# Side-chain swaps in a minibinder against urease

The target is urease from Sphingomonadales.

Target sequence: MIVTALTLLFAAQAAALGEDYPPCDQEKADQGIQSAMNICAYNDYRKADADLNATWKKAAANAKAIDADADTSQFAELLASQRAWLAYRDAQCELETNRYLGGSIMPLVRANCLESMTEKRTAELNKYLEFPN

Starting binder: EEIDLTLNPADASPDLKDLVDEVDAFLDGVSPSDEEKITDYLRRKAAEFAKKKGLSAYKEFKLFVNLMRRAFFER

Computed backbone of the complex, before any changes:
């Protein structure tokens, strides 16, 4: 398995950020180096994605517990909502990105859009978790 | 420490709220079809705010993109 030495080095970083993605050089990004900004923006999105996944696990467990007690369909409705949101997020972020007409800033725009929409969804799921039962 | 560049008015810092209010006032007074004028304005406002707050080039670009989203996709 070629997952080995190269993947293990990247796996330590990739476990936080996804597989085989380069680490953010924040100093170069802060200087305006476009490739570094693109990489750092995607890493910021990956952090937001990880936060969403953690919150999703809590929201899903909560919905399943409600269903077990009340014989309801909370989890099925929540899952349908999450799948619809994911499709919307990806489509909206492509729409926004394409206003920049293939420029070198496009990866930064895409990642920033994904991060922003993902952070908003995490806040929405936290509000779901706070709803009185 | 780190400035939150989210343009949600409920979560924005006071300085960021002031920027958003100023941008909204400009957008209310301009034709939506003047895309080059709006883009140039937003680029300048992002640069001015970044200079005022000591933001890196990275944060300045993120702010600019968030202002563009507000102007063209959220209003």
């Amino acid at each position: 398995m070629i997952v080995t030495a190269l993947t293990l080095l990247f796996a330590a970083q990739a476990a936080a950020l996804g597989e085989d993605y380069p680490p953010c050089d924040q100093e170069k990004a802060d200087q305006g180096i476009q490739s570094a900004m693109n990489i750092c923006a995607y890493n910021d999105y990956r952090k937001a994605d990880a936060d969403l996944n953690a919150t999703w696990k809590k929201a899903a467990a909560n919905a399943k517990a409600i269903d077990a007690d009340a014989d309801t369909s909370q989890f099925a409705e929540l899952l349908a909502s999450q799948r619809a949101w994911l499709a919307y997020r990806d489509a909206q972020c492509e729409l926004e990105t394409n206003r920049y007409l293939g420029g070198s800033i496009m990866p930064l725009v895409r990642a920033n859009c994904l991060e922003s929409m993902t952070e908003k969804r995490t806040a929405e799921l936290n509000k779901y978790l706070e709803f009185p039962n | 420490e780190e400035i939150d560049l989210t343009l949600n008015p409920a979560d924005a810092s006071p300085d960021l709220k002031d920027l958003v209010d100023e941008v909204d006032a400009f957008l209310d007074g301009v034709s939506p079809s003047d895309e080059e004028k709006i883009t140039d304005y937003l680029r300048r406002k992002a640069a001015e705010f970044a200079k005022k707050k000591g933001l890196s080039a990275y944060k300045e670009f993120k702010l600019f993109v968030n202002l563009m989203r507000r102007a063209f996709f959220e209003r």

All structures and outcomes here are computed predictions, untested by experiment.

## Design 1: S13D

Following S13D, the binder is predicted to hold the target about as tightly as the starting sequence does. Binder position 13 lies in a loop, where neither serine nor aspartate makes lasting contact with the target. The starting sequence remains the template, the best design so far and the basis for the next swap.

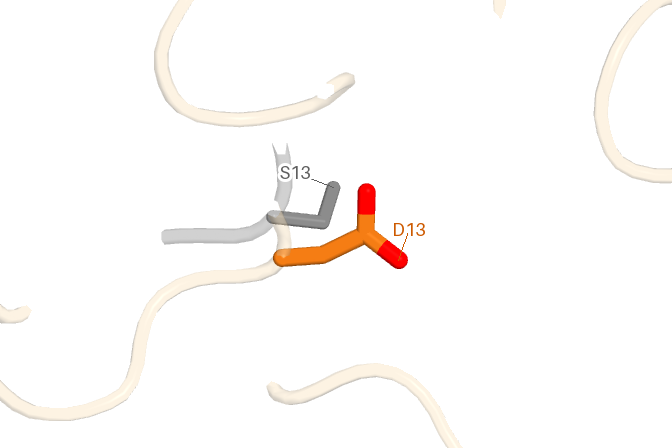
S13D, with the old side chain gray and the new one orange; target residues, blue in other close-ups, are too distant to be drawn. These views use one predicted model apiece and draw its polar contacts as dashes; only those that persist from model to model count as bonds in the text.

## Design 2: F61T and M68I

Following F61T and M68I, the modelled complex is far more stable. Both swaps lie in binder helix 3. F61 rests against target M37, I105 and L108, whereas the smaller threonine keeps M37 and L108. M68 only grazes target Y100, while isoleucine settles against it. Elsewhere, binder F73 loses contact with target L95.

Less bulk at 61 may let the helix seat better, or the branched isoleucine may suit the tyrosine ring, but neither swap is tested alone. This design becomes the template.

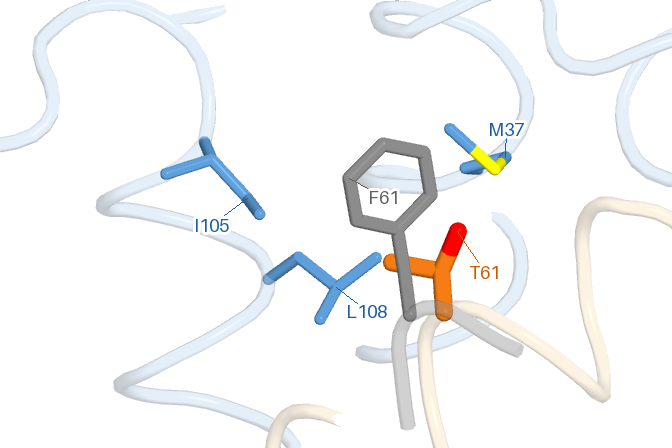
F61T beside target M37, I105 and L108.

## Design 3: K37Y and A47K

Once K37Y and A47K are introduced, the binder is expected to bind much as before. Neither helix 2 position engages the target steadily, before or after. A salt bridge appears between binder E74 and target K120 without evident benefit, and the template is unchanged.

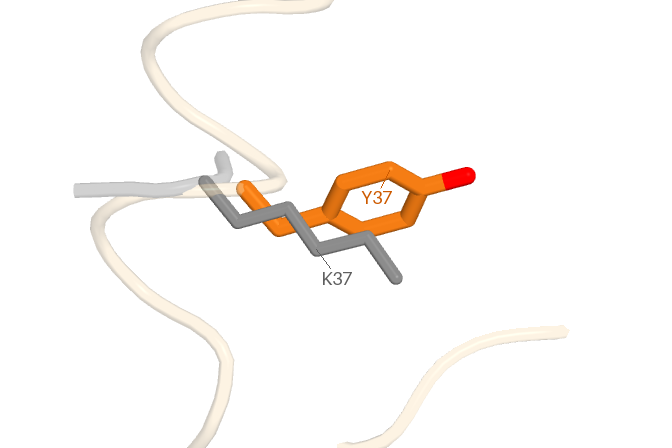
K37Y, with no target residue near enough to be drawn.

## Design 4: F64H and I68G

In the presence of F64H and I68G, predicted binding appears essentially unaffected. Position 64 in binder helix 3 has no lasting target contact with either side chain. Glycine at 68 gives up the contact with target Y100, while binder F73 regains target L95. The I68 contact therefore seems dispensable here, which hints, without proving it, that F61T matters more in design 2. Neither new swap is kept.

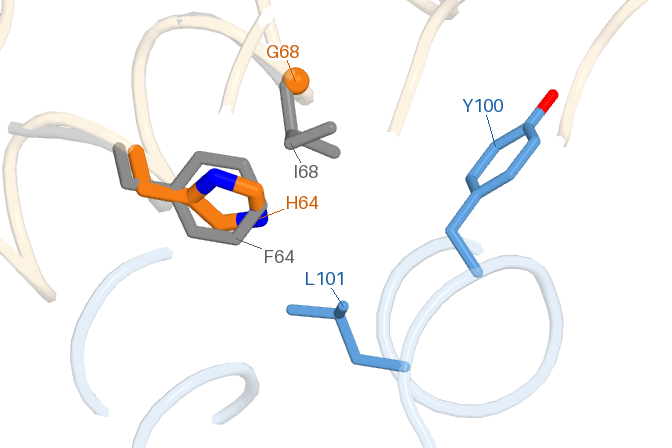
F64H and I68G near target Y100 and L101.

## Design 5: A57K

As a result of A57K, much of the predicted affinity is lost. In binder helix 3, A57 forms a backbone-to-backbone hydrogen bond with target D30. The variant cannot be placed reliably on the target, so its contacts are unknown. Such a bond requires the main chains to approach closely, plausibly leaving too little room for a long, charged lysine. The template keeps alanine.

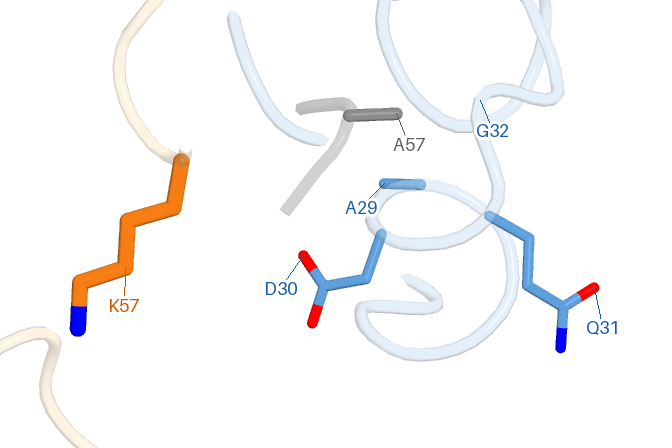
A57K laid onto the template's pose, beside target A29, D30, Q31 and G32.

## Design 6: S56R and V65H

For predicted binding, the combination of S56R and V65H is harmful. Binder loop residue S56 hydrogen-bonds to target D30. Arginine still touches D30 but trades that bond for a salt bridge with target E27. In helix 3, V65 sits against target L108, V109 and N112. Histidine leaves N112, adds I105 and Y100, and hydrogen-bonds to the latter. Binder Y58 also gains a backbone bond with target A29.

New contacts thus need not mean a better design. A polar ring may fit this largely hydrophobic patch poorly, or the serine's bond may be missed. Both swaps are dropped.

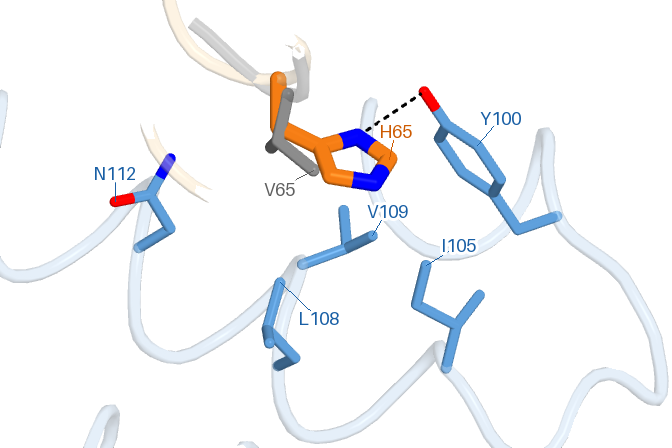
V65H among target Y100, I105, L108, V109 and N112.

## Design 7: P9N

Following P9N, the binder is predicted to bind more tightly. Neither residue at this loop position contacts the target steadily, but the neighbouring binder N8 now hydrogen-bonds to the backbone and side chain of target S116 and lies against K120. Proline restricts backbone geometry, so its removal probably lets the loop bring N8 to the surface. This design becomes the template.

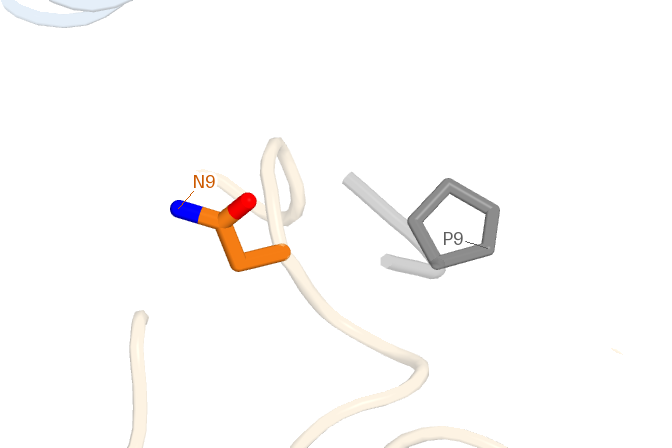
P9N, with the old binder laid onto the new pose and no target residue close enough to show.

## Design 8: Y58L and F73T

Following Y58L and F73T, the computed complex is far less stable. Y58, in binder helix 3, nestles against target A29, M37, C40 and A41 and hydrogen-bonds to D44 and the backbone of C40 and A41. Leucine, shorter and lacking a hydroxyl, retains only A29 and M37.

Further along the helix, F73 lies against target E96 and R99, whereas threonine hydrogen-bonds to Y100, as does the backbone of binder F72. Binder T6 loses its contacts with target E115 and E119, and binder N8 a bond to S116. Losing the tyrosine's network is a likely cause, although F73T may contribute. The template stands.

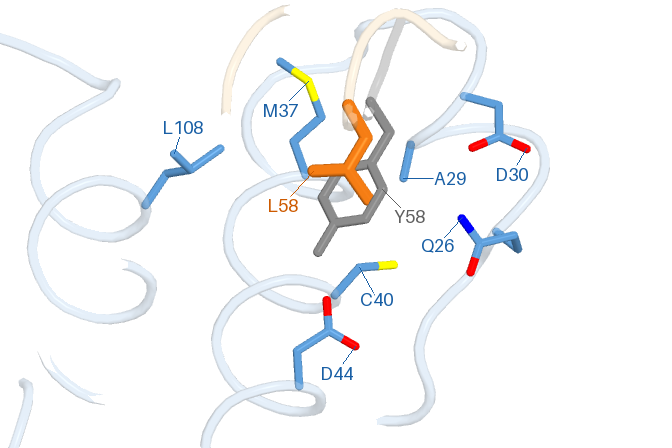
Y58L with target residues including A29, M37, C40 and D44.

## Design 9: D40N

Once D40N is in place, the binder is predicted to bind about as well as before. Neither aspartate nor asparagine at this helix 2 position has a persistent target partner. Binder K62 loses its hydrogen bonds to target N112, and binder N66 its packing there, at no apparent cost. The swap is not carried forward.

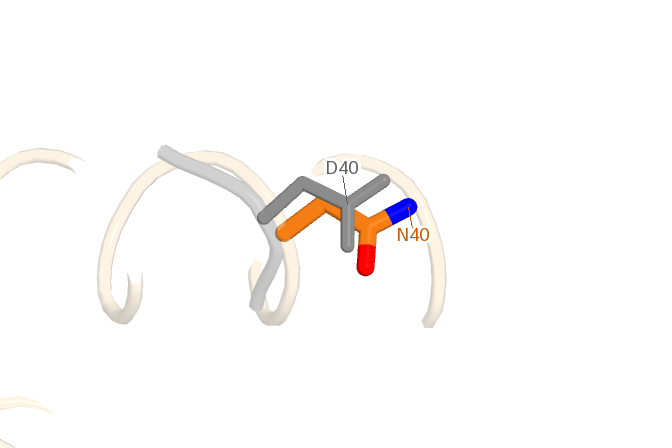
D40N, with no target residue within drawing range.

## Design 10: A57G and Y58R

In the presence of A57G and Y58R, modelled binding appears greatly diminished. In the template, these residues supply the backbone bond to target D30 and the tyrosine network around C40. No dependable arrangement emerges for the variant. Glycine may loosen the helix, and arginine may be a poor substitute for an aromatic ring, but their effects cannot be separated. Both are discarded.

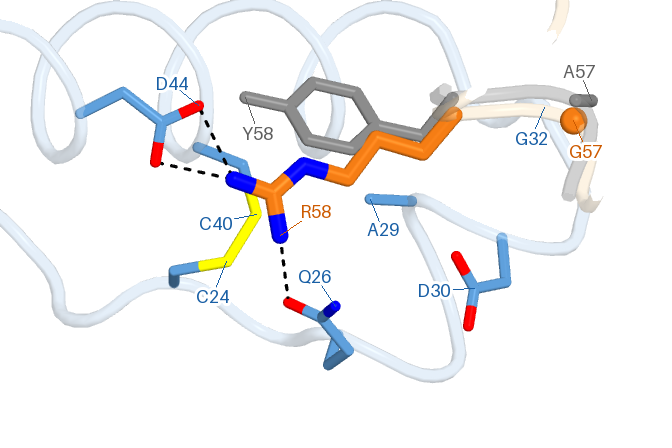
A57G and Y58R with target residues including A29, D30, C40 and D44.

## Design 11: S56H and A57Y

As a result of S56H and A57Y, predicted affinity falls sharply. The small binder residues S56 and A57 both hydrogen-bond to target D30, while the variant's position is too uncertain to assign contacts. Together with designs 5 and 6, this suggests that the entrance to helix 3 tolerates bulk poorly. The template is retained.

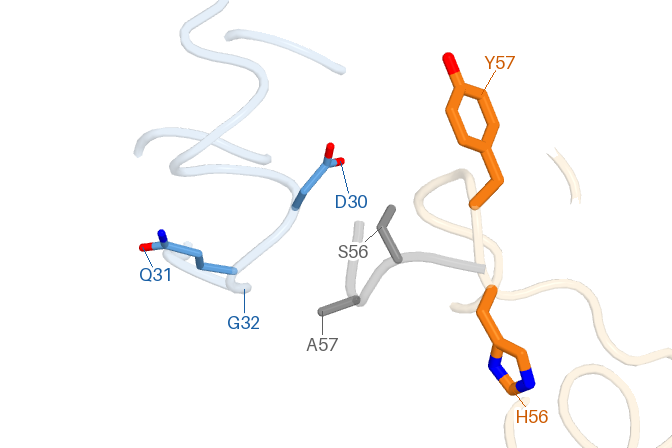
S56H and A57Y laid onto the template's pose, beside target D30, Q31 and G32.

## Design 12: Y58F

For binding to the target, Y58F is predicted to be harmful. Phenylalanine preserves the ring's contacts with target A29, M37, C40 and A41, but cannot make the hydrogen bonds to D44 and the backbone of C40 and A41. Binder T6 also stops resting on target E115 and S116, and binder D4 is no longer near the like-charged target E119. Because the swap removes only the hydroxyl, it points to a real contribution from that group. Tyrosine stays.

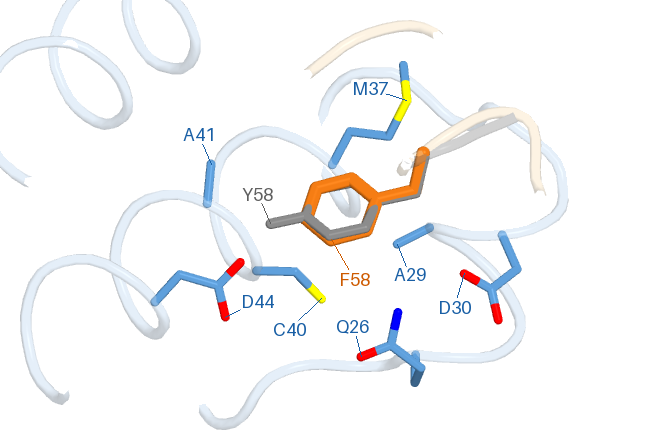
Y58F with target residues including M37, C40, A41 and D44.

## Design 13: T6Q and T39F

Following T6Q and T39F, the binder is expected to bind less tightly. Binder loop residue T6 touches target E115 and S116 and hydrogen-bonds to E119. Glutamine keeps that bond and adds one to S116, but leaves E115. Binder N8 loses its own bonds to S116, and binder D4 is no longer close to E119. In helix 2, T39 hydrogen-bonds to target Y100, whereas phenylalanine finds no steady partner.

Glutamine may displace N8, and the missing Y100 bond may also matter. Neither swap is kept.

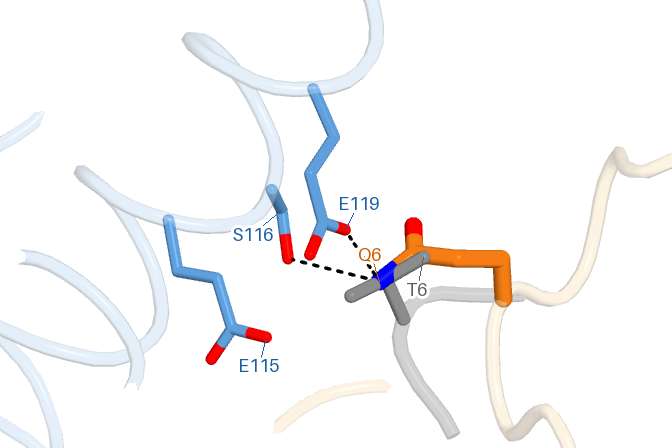
T6Q beside target E115, S116 and E119.

## Design 14: D4E

Following D4E, the modelled complex is about equally stable. Both acids at this binder loop position place a negative charge near target E119, so any repulsion presumably persists. As in design 9, binder K62 and N66 lose contacts with target N112 without a clear penalty. The template is unchanged.

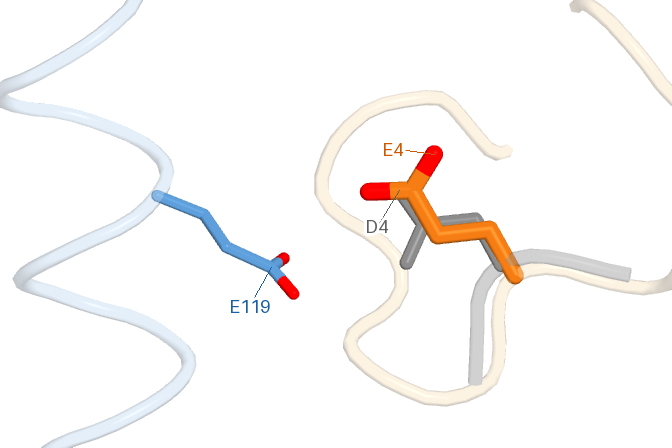
D4E beside target E119.

## Design 15: Y58L and I68A

Once Y58L and I68A are introduced, the binder is predicted to bind more loosely. Leucine again reaches only target A29 and M37, and alanine merely brushes target Y100, where isoleucine sits snugly. Binder T6 and N8 lose the same contacts as in design 8. Binder K62, F72 and F73 pick up target A41, R99 and L95, respectively.

Since design 4 tolerates glycine at 68, Y58L is the likelier cause. The added contacts or the retained F73 may explain why the loss is milder than in design 8. Both swaps are dropped.

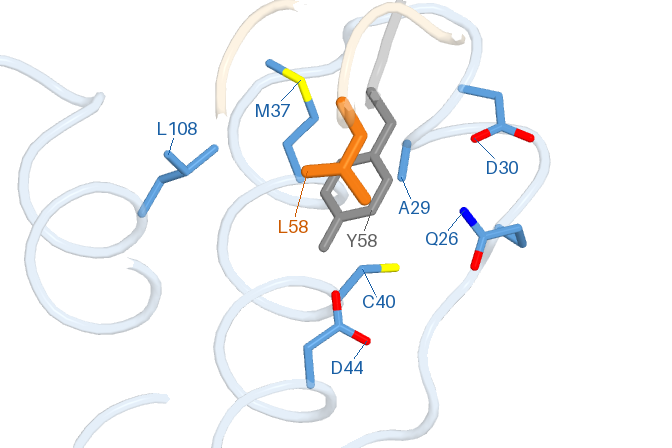
Y58L with target residues including A29, M37, D44 and L108.

## Design 16: T6K and E35G

In the presence of T6K and E35G, computed binding appears strongly diminished. In the template, T6 meets target E115, S116 and E119, and E35 in helix 2 forms a salt bridge with target R99. The variant yields no trustworthy bound structure. Lysine might seem suited to the acidic patch, but it may disturb the loop's fit, while glycine cannot form the salt bridge and may weaken the helix. Either could be responsible, and neither is kept.

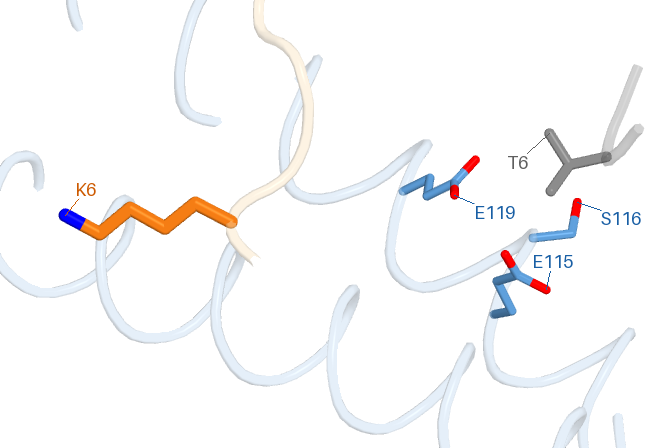
T6K laid onto the template's pose, beside target E115, S116 and E119.

## The final binder and what the target favors

The best binder is design 7, which carries P9N, F61T and M68I and is predicted to bind far better than the start, with a confidently modelled interface.

Final binder: EEIDLTLNNADASPDLKDLVDEVDAFLDGVSPSDEEKITDYLRRKAAEFAKKKGLSAYKETKLFVNLIRRAFFER

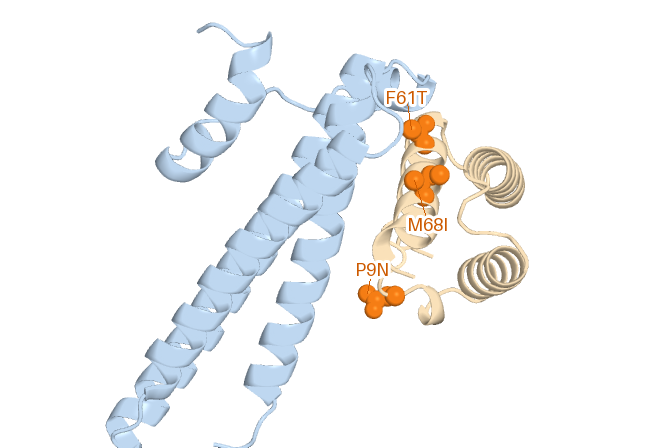
The final complex, with the target pale blue, the binder pale orange and side chains that differ from the start as orange spheres.

The predictions favor an interface built on binder helix 3. The clearest preference is tyrosine at 58, with its ring against target A29, M37, C40 and A41 and its hydroxyl bonded to D44 and the nearby backbone. Small residues, serine at 56 and alanine at 57, suit the close approach to target D30. Compact threonine at 61 and valine at 65 appear to suit the patch around target L108, though that evidence comes from paired swaps. Position 68 seems more forgiving.

Around this core, binder E35, K62, R69 and E74 pair with opposite charges on the target, T39 hydrogen-bonds to target Y100, and F73 covers target E96 and R99, although none is tested alone. The binder's N-terminal loop does best with short polar residues, T6 and N8, beside target S116 and E119, and with asparagine in place of proline at 9.

The predictions disfavor replacing binder Y58, even with phenylalanine, and adding bulk at 57. Less certainly, they argue against larger residues at 6, 56 and 65 and against giving up the polar contacts of E35 and T39.